# Sequence variants of a minibinder against isochorismate pyruvate lyase

The target is isochorismate pyruvate lyase from Pseudomonas aeruginosa.

Target sequence: MKTPEDCTGLADIREAIDRIDLDIVQALGRRMDYVKAASRFKASEAAIPAPERVAAMLPERARWAEENGLDAPFVEGLFAQIIHWYIAEQIKYWRQTRGAA

Starting binder sequence: QTEEEILREMRRILLQAIEDVKRFKAKGISKKQILAYIKYHMIKTNMVEPKMSARGARVLQKHLELLSRLREEIAKQ

Modelled complex:
């Protein structure tokens, strides 16, 4: 993948962006694997939302956005959606594997 | 899932979020983290509102008003 400075046209740029987007999707897949793995350490469904953890995570993601030159409110909002979706998926997985099905 | 079931779930989530903020204050969790948690719940509510009837959307707008007042209260501290 060429660096931004080494790109010679839009084709080079698009190839780099497509690779990066694939990396992002793959990382989201790995994140889901760990979120599901966390379910075996949850004694009840009520433990899955983890409100203190969510409260700590979101300012940290906003800080990471700033450190990378990105709009902090936008990136924080992305992670709020990711966290919300992943909590719902962990609950579903917990019910399938440990809940009273 | 019916609109009534969704609104009942959203009410339960709202009441739990208010209780969570009370617990956070008692535990000494930072203002910054508490404000981020309230924003998280506002984002969750905003994701549901467009899927509702006009009446259901008005109910969720009241949830957002409550969260906004809570945010203002925390910000003053």
């Amino acid at each position: 993948m060429k660096t931004p400075e080494d790109c010679t046209g839009l084709a080079d740029i698009r190839e780099a962006i497509d690779r990066i987007d694939l990396d992002i999707v793959q990382a989201l897949g790995r994140r889901m694997d760990y979120v599901k793995a966390a379910s075996r350490f949850k004694a009840s469904e009520a433990a899955i939302p983890a409100p203190e953890r969510v409260a700590a995570m979101l300012p940290e993601r906003a800080r990471w956005a700033e450190e990378n030159g990105l709009d902090a409110p936008f990136v924080e909002g992305l992670f709020a959606q990711i966290i919300h979706w992943y909590i719902a998926e962990q609950i579903k997985y917990w019910r399938q594997t440990r809940g009273a099905a | 899932q019916t609109e009534e079931e969704i609104l009942r779930e959203m009410r339960r989530i709202l009441l739990q979020a208010i209780e969570d903020v009370k617990r956070f204050k008692a535990k000494g969790i930072s203002k910054k983290q508490i404000l981020a948690y309230i924003k998280y719940h506002m984002i969750k509510t905003n994701m549901v509102e467009p899927k509702m009837s006009a009446r259901g959307a008005r109910v969720l707008q009241k949830h957002l008003e409550l969260l906004s007042r809570l945010r203002e209260e925390i910000a003053k501290q």

However plausible they look, the structures and binding effects described here are all computed, and none has been measured.

1. The F24T+K44S variant is predicted to bind far more weakly than the running best, here the starting design. On the binder's first helix, F24 rests against target P51, E52 and A55, whereas the small threonine only grazes E52. The salt bridge from binder R23 to target E52 also disappears. On the second helix, S44 keeps lysine's contact with target H84 and adds a hydrogen bond, so the loss more likely arises around position 24. The starting design stays.

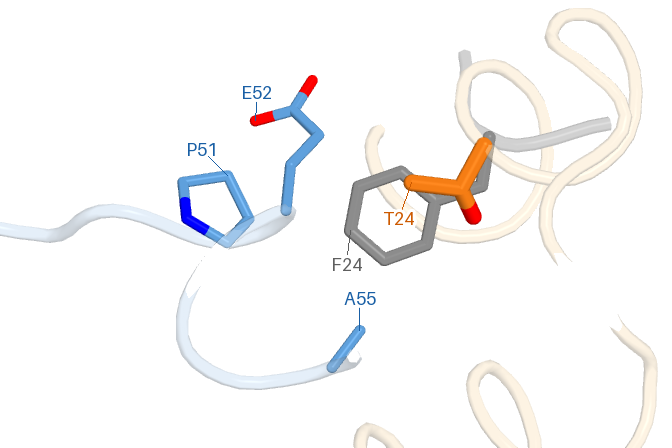
F24T beside target P51, E52 and A55, with the old side chain gray, the new one orange and target residues blue. Dashes in these pictures mark polar contacts in a single prediction; the text follows the consensus of the predictions, so the two can differ.

2. Carrying K31A+K32E+Q33E, the binder is expected to bind about as well as the running best. All three sites are on the second helix. Binder K32 sits near the like charge of target R63, and glutamate turns that pairing into a salt bridge while staying against target P59. Binder E33 meets target A55 and A56 as glutamine does, and position 31 has no lasting contact. The contacts do not explain why the better charge match brings no net gain. The set is not kept.

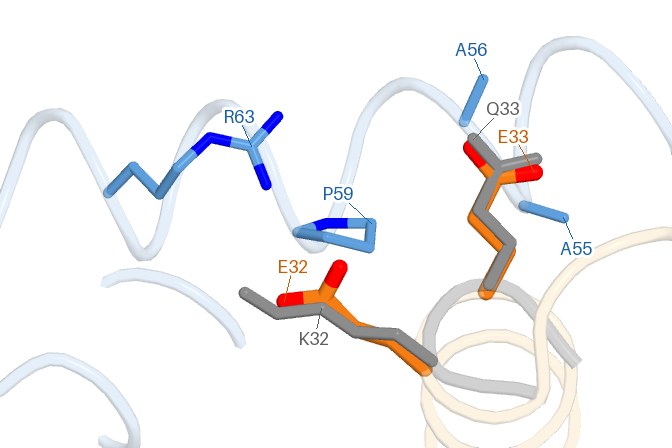
Q33E and K32E with target A55, A56, P59 and R63.

3. Following F24L+I29E, the target is predicted to be bound far worse than by the running best. Binder L24 still reaches target E52 but gives up P51 and A55. Position 29, in the binder's loop, only brushes E52 before and after. A glutamate there could be repelled by that acidic neighbor, though this trial cannot separate repulsion from lost packing. Both replacements are dropped.

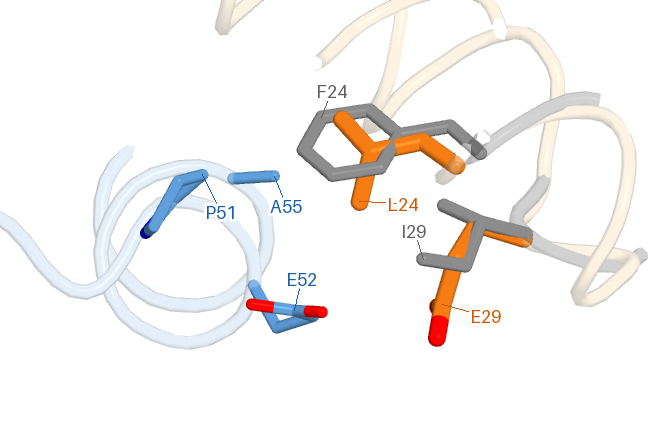
F24L and I29E near target P51, E52 and A55.

4. For F24L+K39R, the prediction is enhanced affinity over the running best. Binder L24 again keeps only target E52, against which binder K27 now also settles. On the second helix, R39 preserves the salt bridge to target E76, and its broad guanidinium group may suit the carboxylate better than lysine's amine. Since F24L appears here too, I29E becomes the likelier cause of the loss in trial 3. This variant is the new running best.

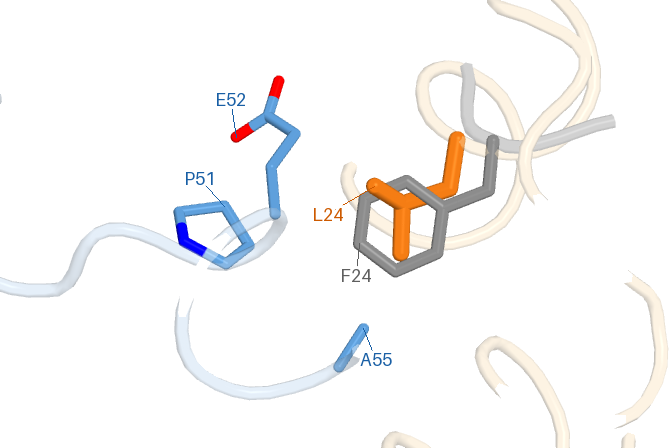
F24L with target P51, E52 and A55.

5. If Y37S+M47T is introduced, the computed verdict is a large impairment of binding. On the binder's second helix, Y37 covers target P51, V54 and A55, while M47 lies along target Q81 and H84. Serine only skims A55, and threonine hardly reaches H84. Binder R23 and L24 pick up contacts nearby, but shortening both large side chains probably uncovers too much surface for that to compensate. Neither replacement is retained.

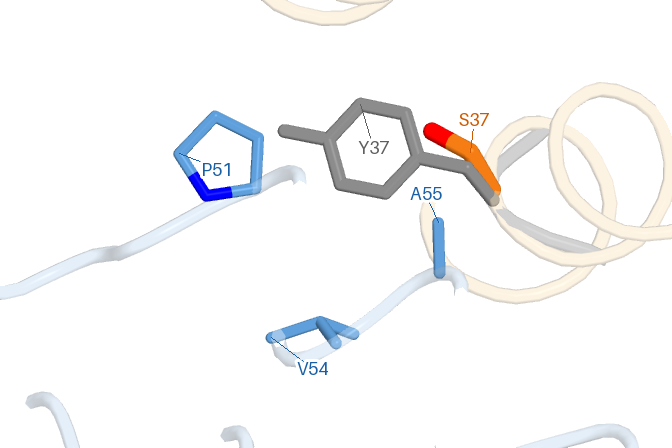
Y37S with target P51, V54 and A55.

6. K31A+K44H+M47N in the binder weakens predicted binding relative to the running best. Binder H44 hydrogen-bonds to target H84, N47 hydrogen-bonds to target Q81, and position 31 stays out of steady contact. In exchange, methionine's packing is gone, binder Y37 leaves target A55, and binder K27 loosens against target E52. Binder K32 also approaches the positive R63 of the target. New hydrogen bonds must compete with water and may not repay these costs. The running best stands.

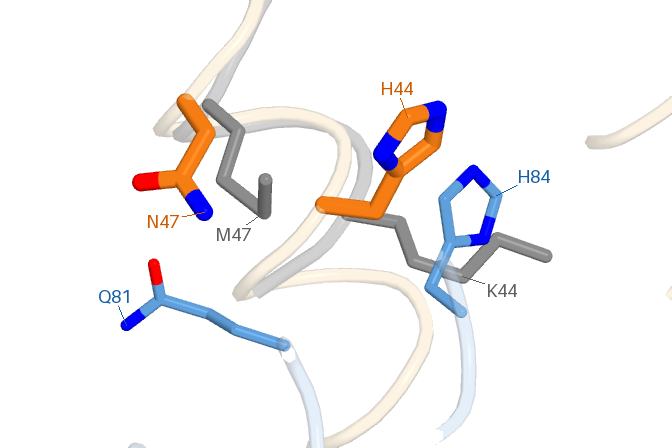
M47N and K44H beside target Q81 and H84.

7. Set against the running best, the Y37F+Y40W variant is modelled as binding far more weakly. Binder F37 keeps the same partners as tyrosine. Binder Y40, on the second helix, occupies a largely hydrophobic patch formed by target V54, L58, A80, I83 and H84. Tryptophan trades H84 for I87 and hydrogen-bonds to the backbone of A80. The larger ring may fit awkwardly, or the hydroxyl at 37 may matter more than its contacts suggest. The pair is discarded.

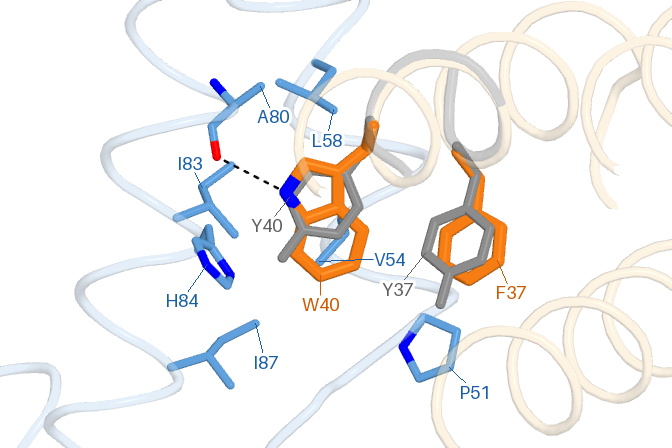
Y40W and Y37F among target P51, V54, L58, A80, I83, H84 and I87.

8. Carrying R23L+Y40F, the binder is predicted to bind better than the running best. Binder F40 fills the same patch as tyrosine, with a backbone hydrogen bond to target H84, so the hydroxyl seems dispensable. On the first helix, L23 gives up the salt bridge to target E52, and binder M47 also slips away from H84. Binder K27 still pairs with E52, which may make R23 expendable, but the contacts only partly explain the gain. Both replacements carry forward.

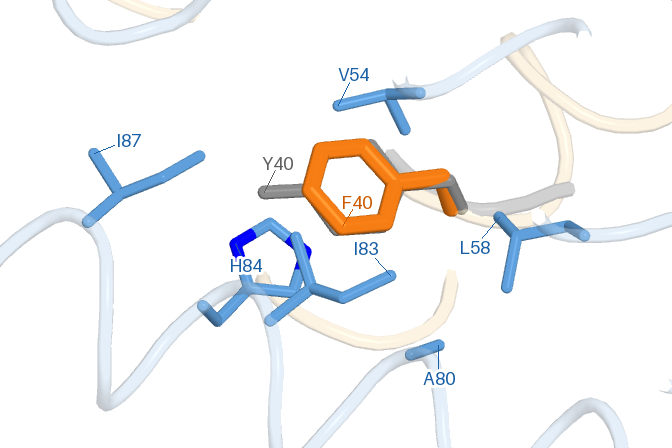
Y40F with target V54, L58, A80, I83, H84 and I87.

9. Following K32E+F40Y+K44G, the target is expected to be bound better than by the running best. Binder E32 settles against target P59, which lysine only grazes in this background, and forms a salt bridge with R63. Binder Y40 keeps phenylalanine's contacts. G44 loses most contact with target H84, while binder M47 regains it. The charge match is an appealing explanation, but it brings no net gain in trial 2, so the accompanying changes may matter. This becomes the running best.

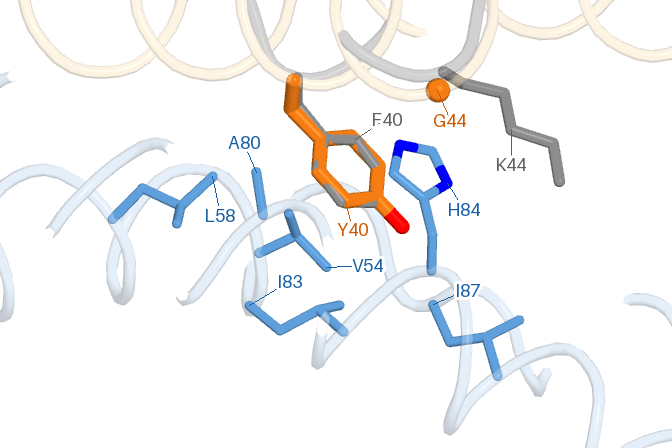
F40Y and K44G with target V54, L58, A80, I83, H84 and I87.

10. I43S+G44D comes out as affinity-reducing in the prediction. On the second helix, binder I43 sits against the methyl group of target A80, which serine scarcely reaches. Binder D44 gains contact with target H84, but binder M47 loses it, and binder I29 draws back from target E52. Giving up a hydrophobic contact while bringing a charge into the interface plausibly explains the decline. The running best is unchanged.

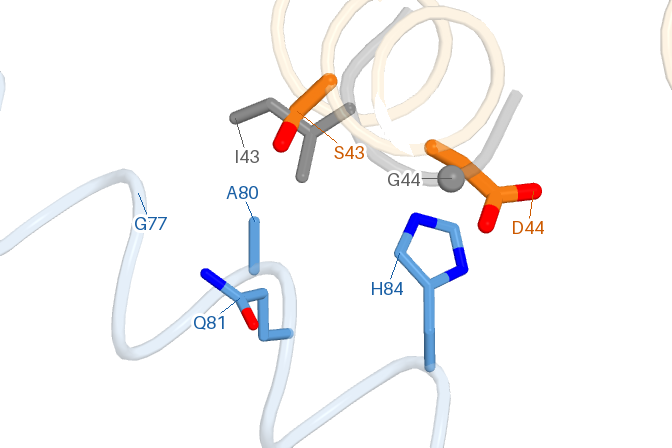
I43S and G44D near target G77, A80, Q81 and H84.

11. If K27R+H41Y is introduced, predicted binding falls far below that of the running best. On the first helix, binder R27 keeps the salt bridge to target E52 and adds packing against it. On the second, position 41 only brushes target H84 with either ring. Binder L24 gains target P51, while binder I29 loses E52. These modest shifts do not account for so large a drop. Neither replacement is kept.

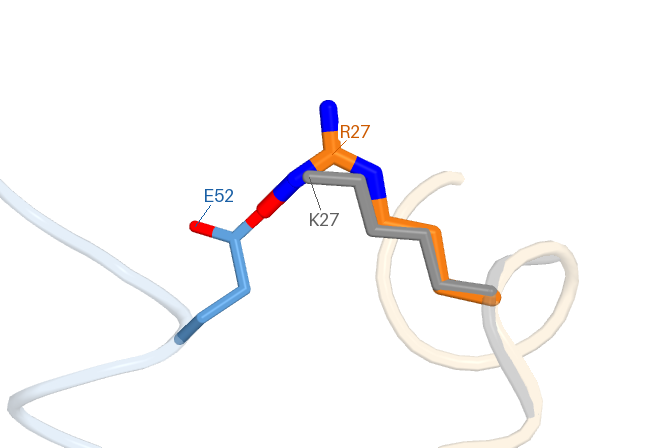
K27R beside target E52.

12. D20N+Y40N in the binder greatly weakens predicted binding. In the running best, binder D20 on the first helix touches target P51, and Y40 spans the hydrophobic patch around target L58 and I83. The variant cannot be placed reliably on the target, so its contacts are unknown. Swapping the central ring for a small polar amide is the likelier cause, although D20N is not tested alone. The pair is set aside.

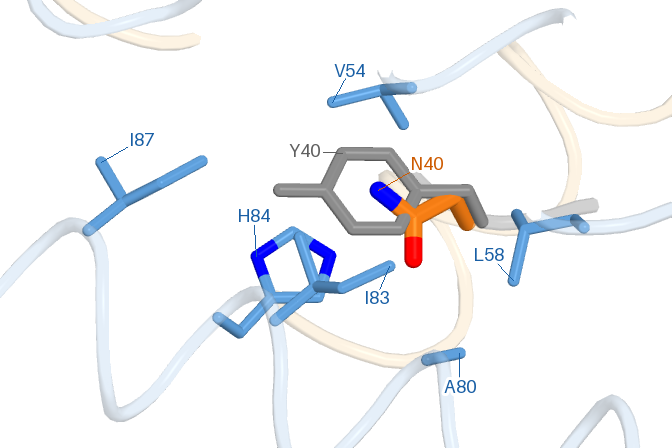
Y40N with target V54, L58, A80, I83, H84 and I87.

13. The L24F+A36S+M47L variant and the running best are predicted to bind about equally. Binder F24 recovers target P51 and A55. On the second helix, S36 stays against target P59 and adds a hydrogen bond to E76. Meanwhile, binder L47 keeps target Q81 but not H84, and binder Y37 loses target V54. Gains and losses may cancel, or each may simply be small. The set is not carried forward.

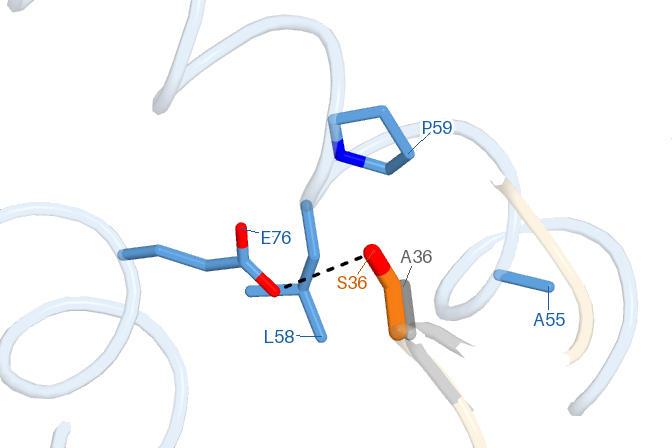
A36S among target A55, L58, P59 and E76.

14. Carrying L24F+I29L+I43V, the binder is computed to bind better than the running best. The ring of binder F24 again extends from target E52 to P51 and A55. Binder V43 holds target A80 and adds Q81, staying hydrophobic where the serine of trial 10 does not. Loop residue L29 only skims target E52 and A55, while binder Q33 and Y37 lose target A56 and V54, respectively. Better packing at 24 and 43 may outweigh those losses, but no replacement is isolated. All three enter the running best.

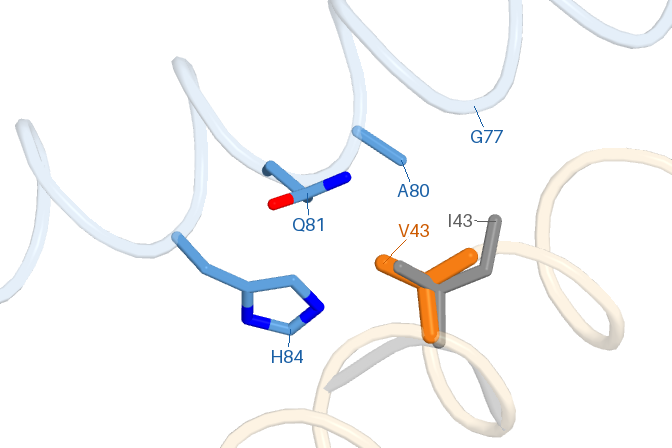
I43V with target G77, A80, Q81 and H84.

15. Following R39K+Y40L+G44L, the target is predicted to be bound far worse than by the running best. Beforehand, binder R39 pairs with target E76, Y40 fills the hydrophobic patch, and G44 makes a backbone hydrogen bond to target H84. The variant's placement is too uncertain for new contacts to be read. Leucine at 40 may lack the breadth of a ring, and leucine at 44 may crowd H84, though the return to lysine could contribute too. None is retained.

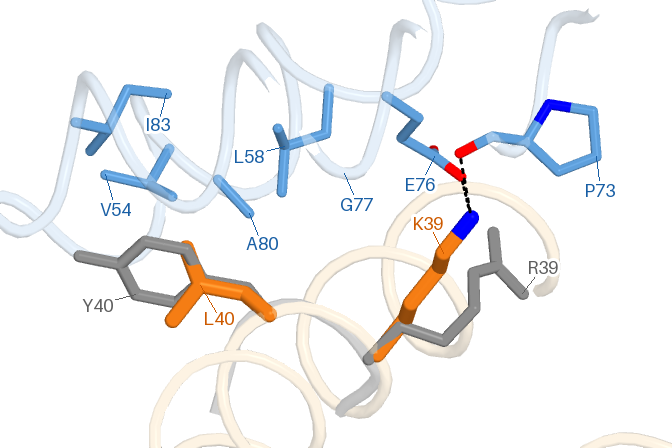
Y40L and R39K with target V54, L58, P73, E76, G77, A80 and I83.

16. For M47L+A54E, the prediction is roughly neutral for affinity. As in trial 13, binder L47 keeps target Q81 and lets go of H84, and here binder Y37 regains target V54. Binder position 54, on the third helix, has no lasting target contact as alanine or glutamate. Leucine seems a reasonable hydrophobic stand-in for methionine, but the running best stays.

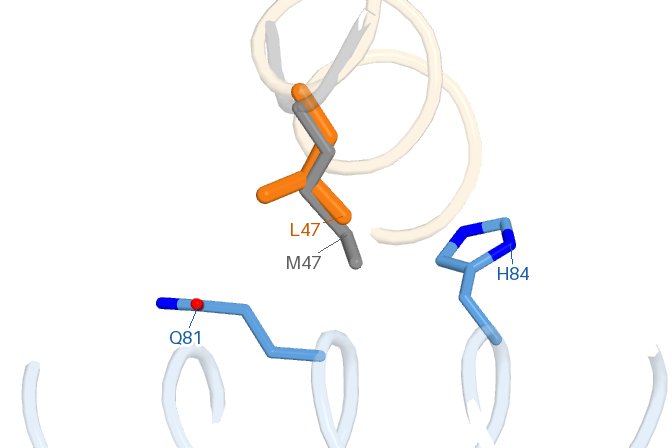
M47L beside target Q81 and H84.

17. If L29I+L66I+S68D is introduced, the modelled verdict for binding is essentially no change. In the loop, binder I29 loses leucine's faint contact with target E52 and A55, while binder Q33 regains target A56. Positions 66 and 68 on the third helix make no steady contact before or after, which fits a neutral result. These replacements are not adopted.

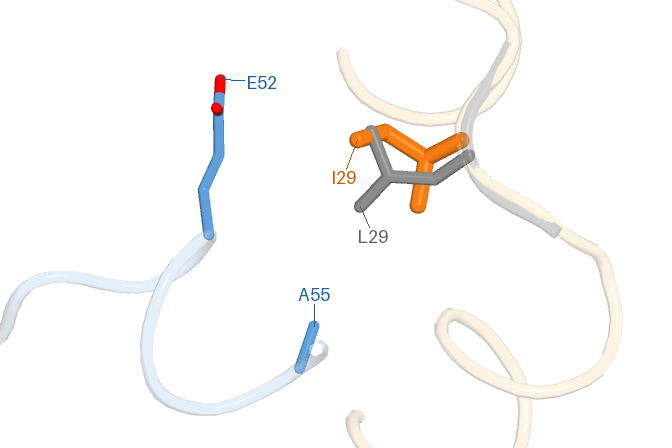
L29I near target E52 and A55.

The best design overall comes from trial 14 and is predicted to bind far better than the start, with a confidently modelled interface. Its net changes are R23L+I29L+K32E+K39R+I43V+K44G, since positions 24 and 40 return to their original residues.

Final binder sequence: QTEEEILREMRRILLQAIEDVKLFKAKGLSKEQILAYIRYHMVGTNMVEPKMSARGARVLQKHLELLSRLREEIAKQ

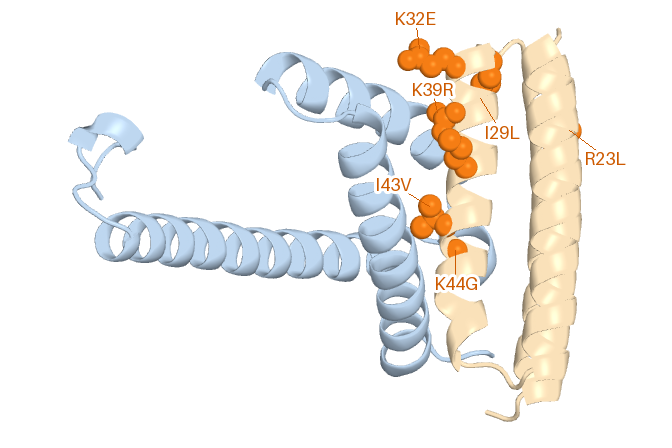
The whole final complex, with the target pale blue, the binder pale orange and side chains that differ from the start as orange spheres.

For this target, the predictions favor a hydrophobic face on the binder's second helix, centered on tyrosine or phenylalanine at 40 against target V54, L58, A80, I83 and H84. Around it, they favor binder Y37 and F24 over target P51 and A55, with leucine workable at 24. Valine or isoleucine suits 43 against target A80, and methionine or leucine suits 47 against target Q81. Glycine is enough at 44. At the edges, the favored design matches charges, pairing binder K27, E32 and R39 with target E52, R63 and E76, respectively.

The predictions disfavor variants with small polar residues at binder positions 24, 37, 40, 43 or 47, tryptophan or leucine at 40, glutamate at 29, or the K27R+H41Y pair. Because every trial combines replacements, these single-position preferences remain inferences. Across the series, added hydrogen bonds do not improve predicted binding when the large hydrophobic side chains are traded for small polar ones.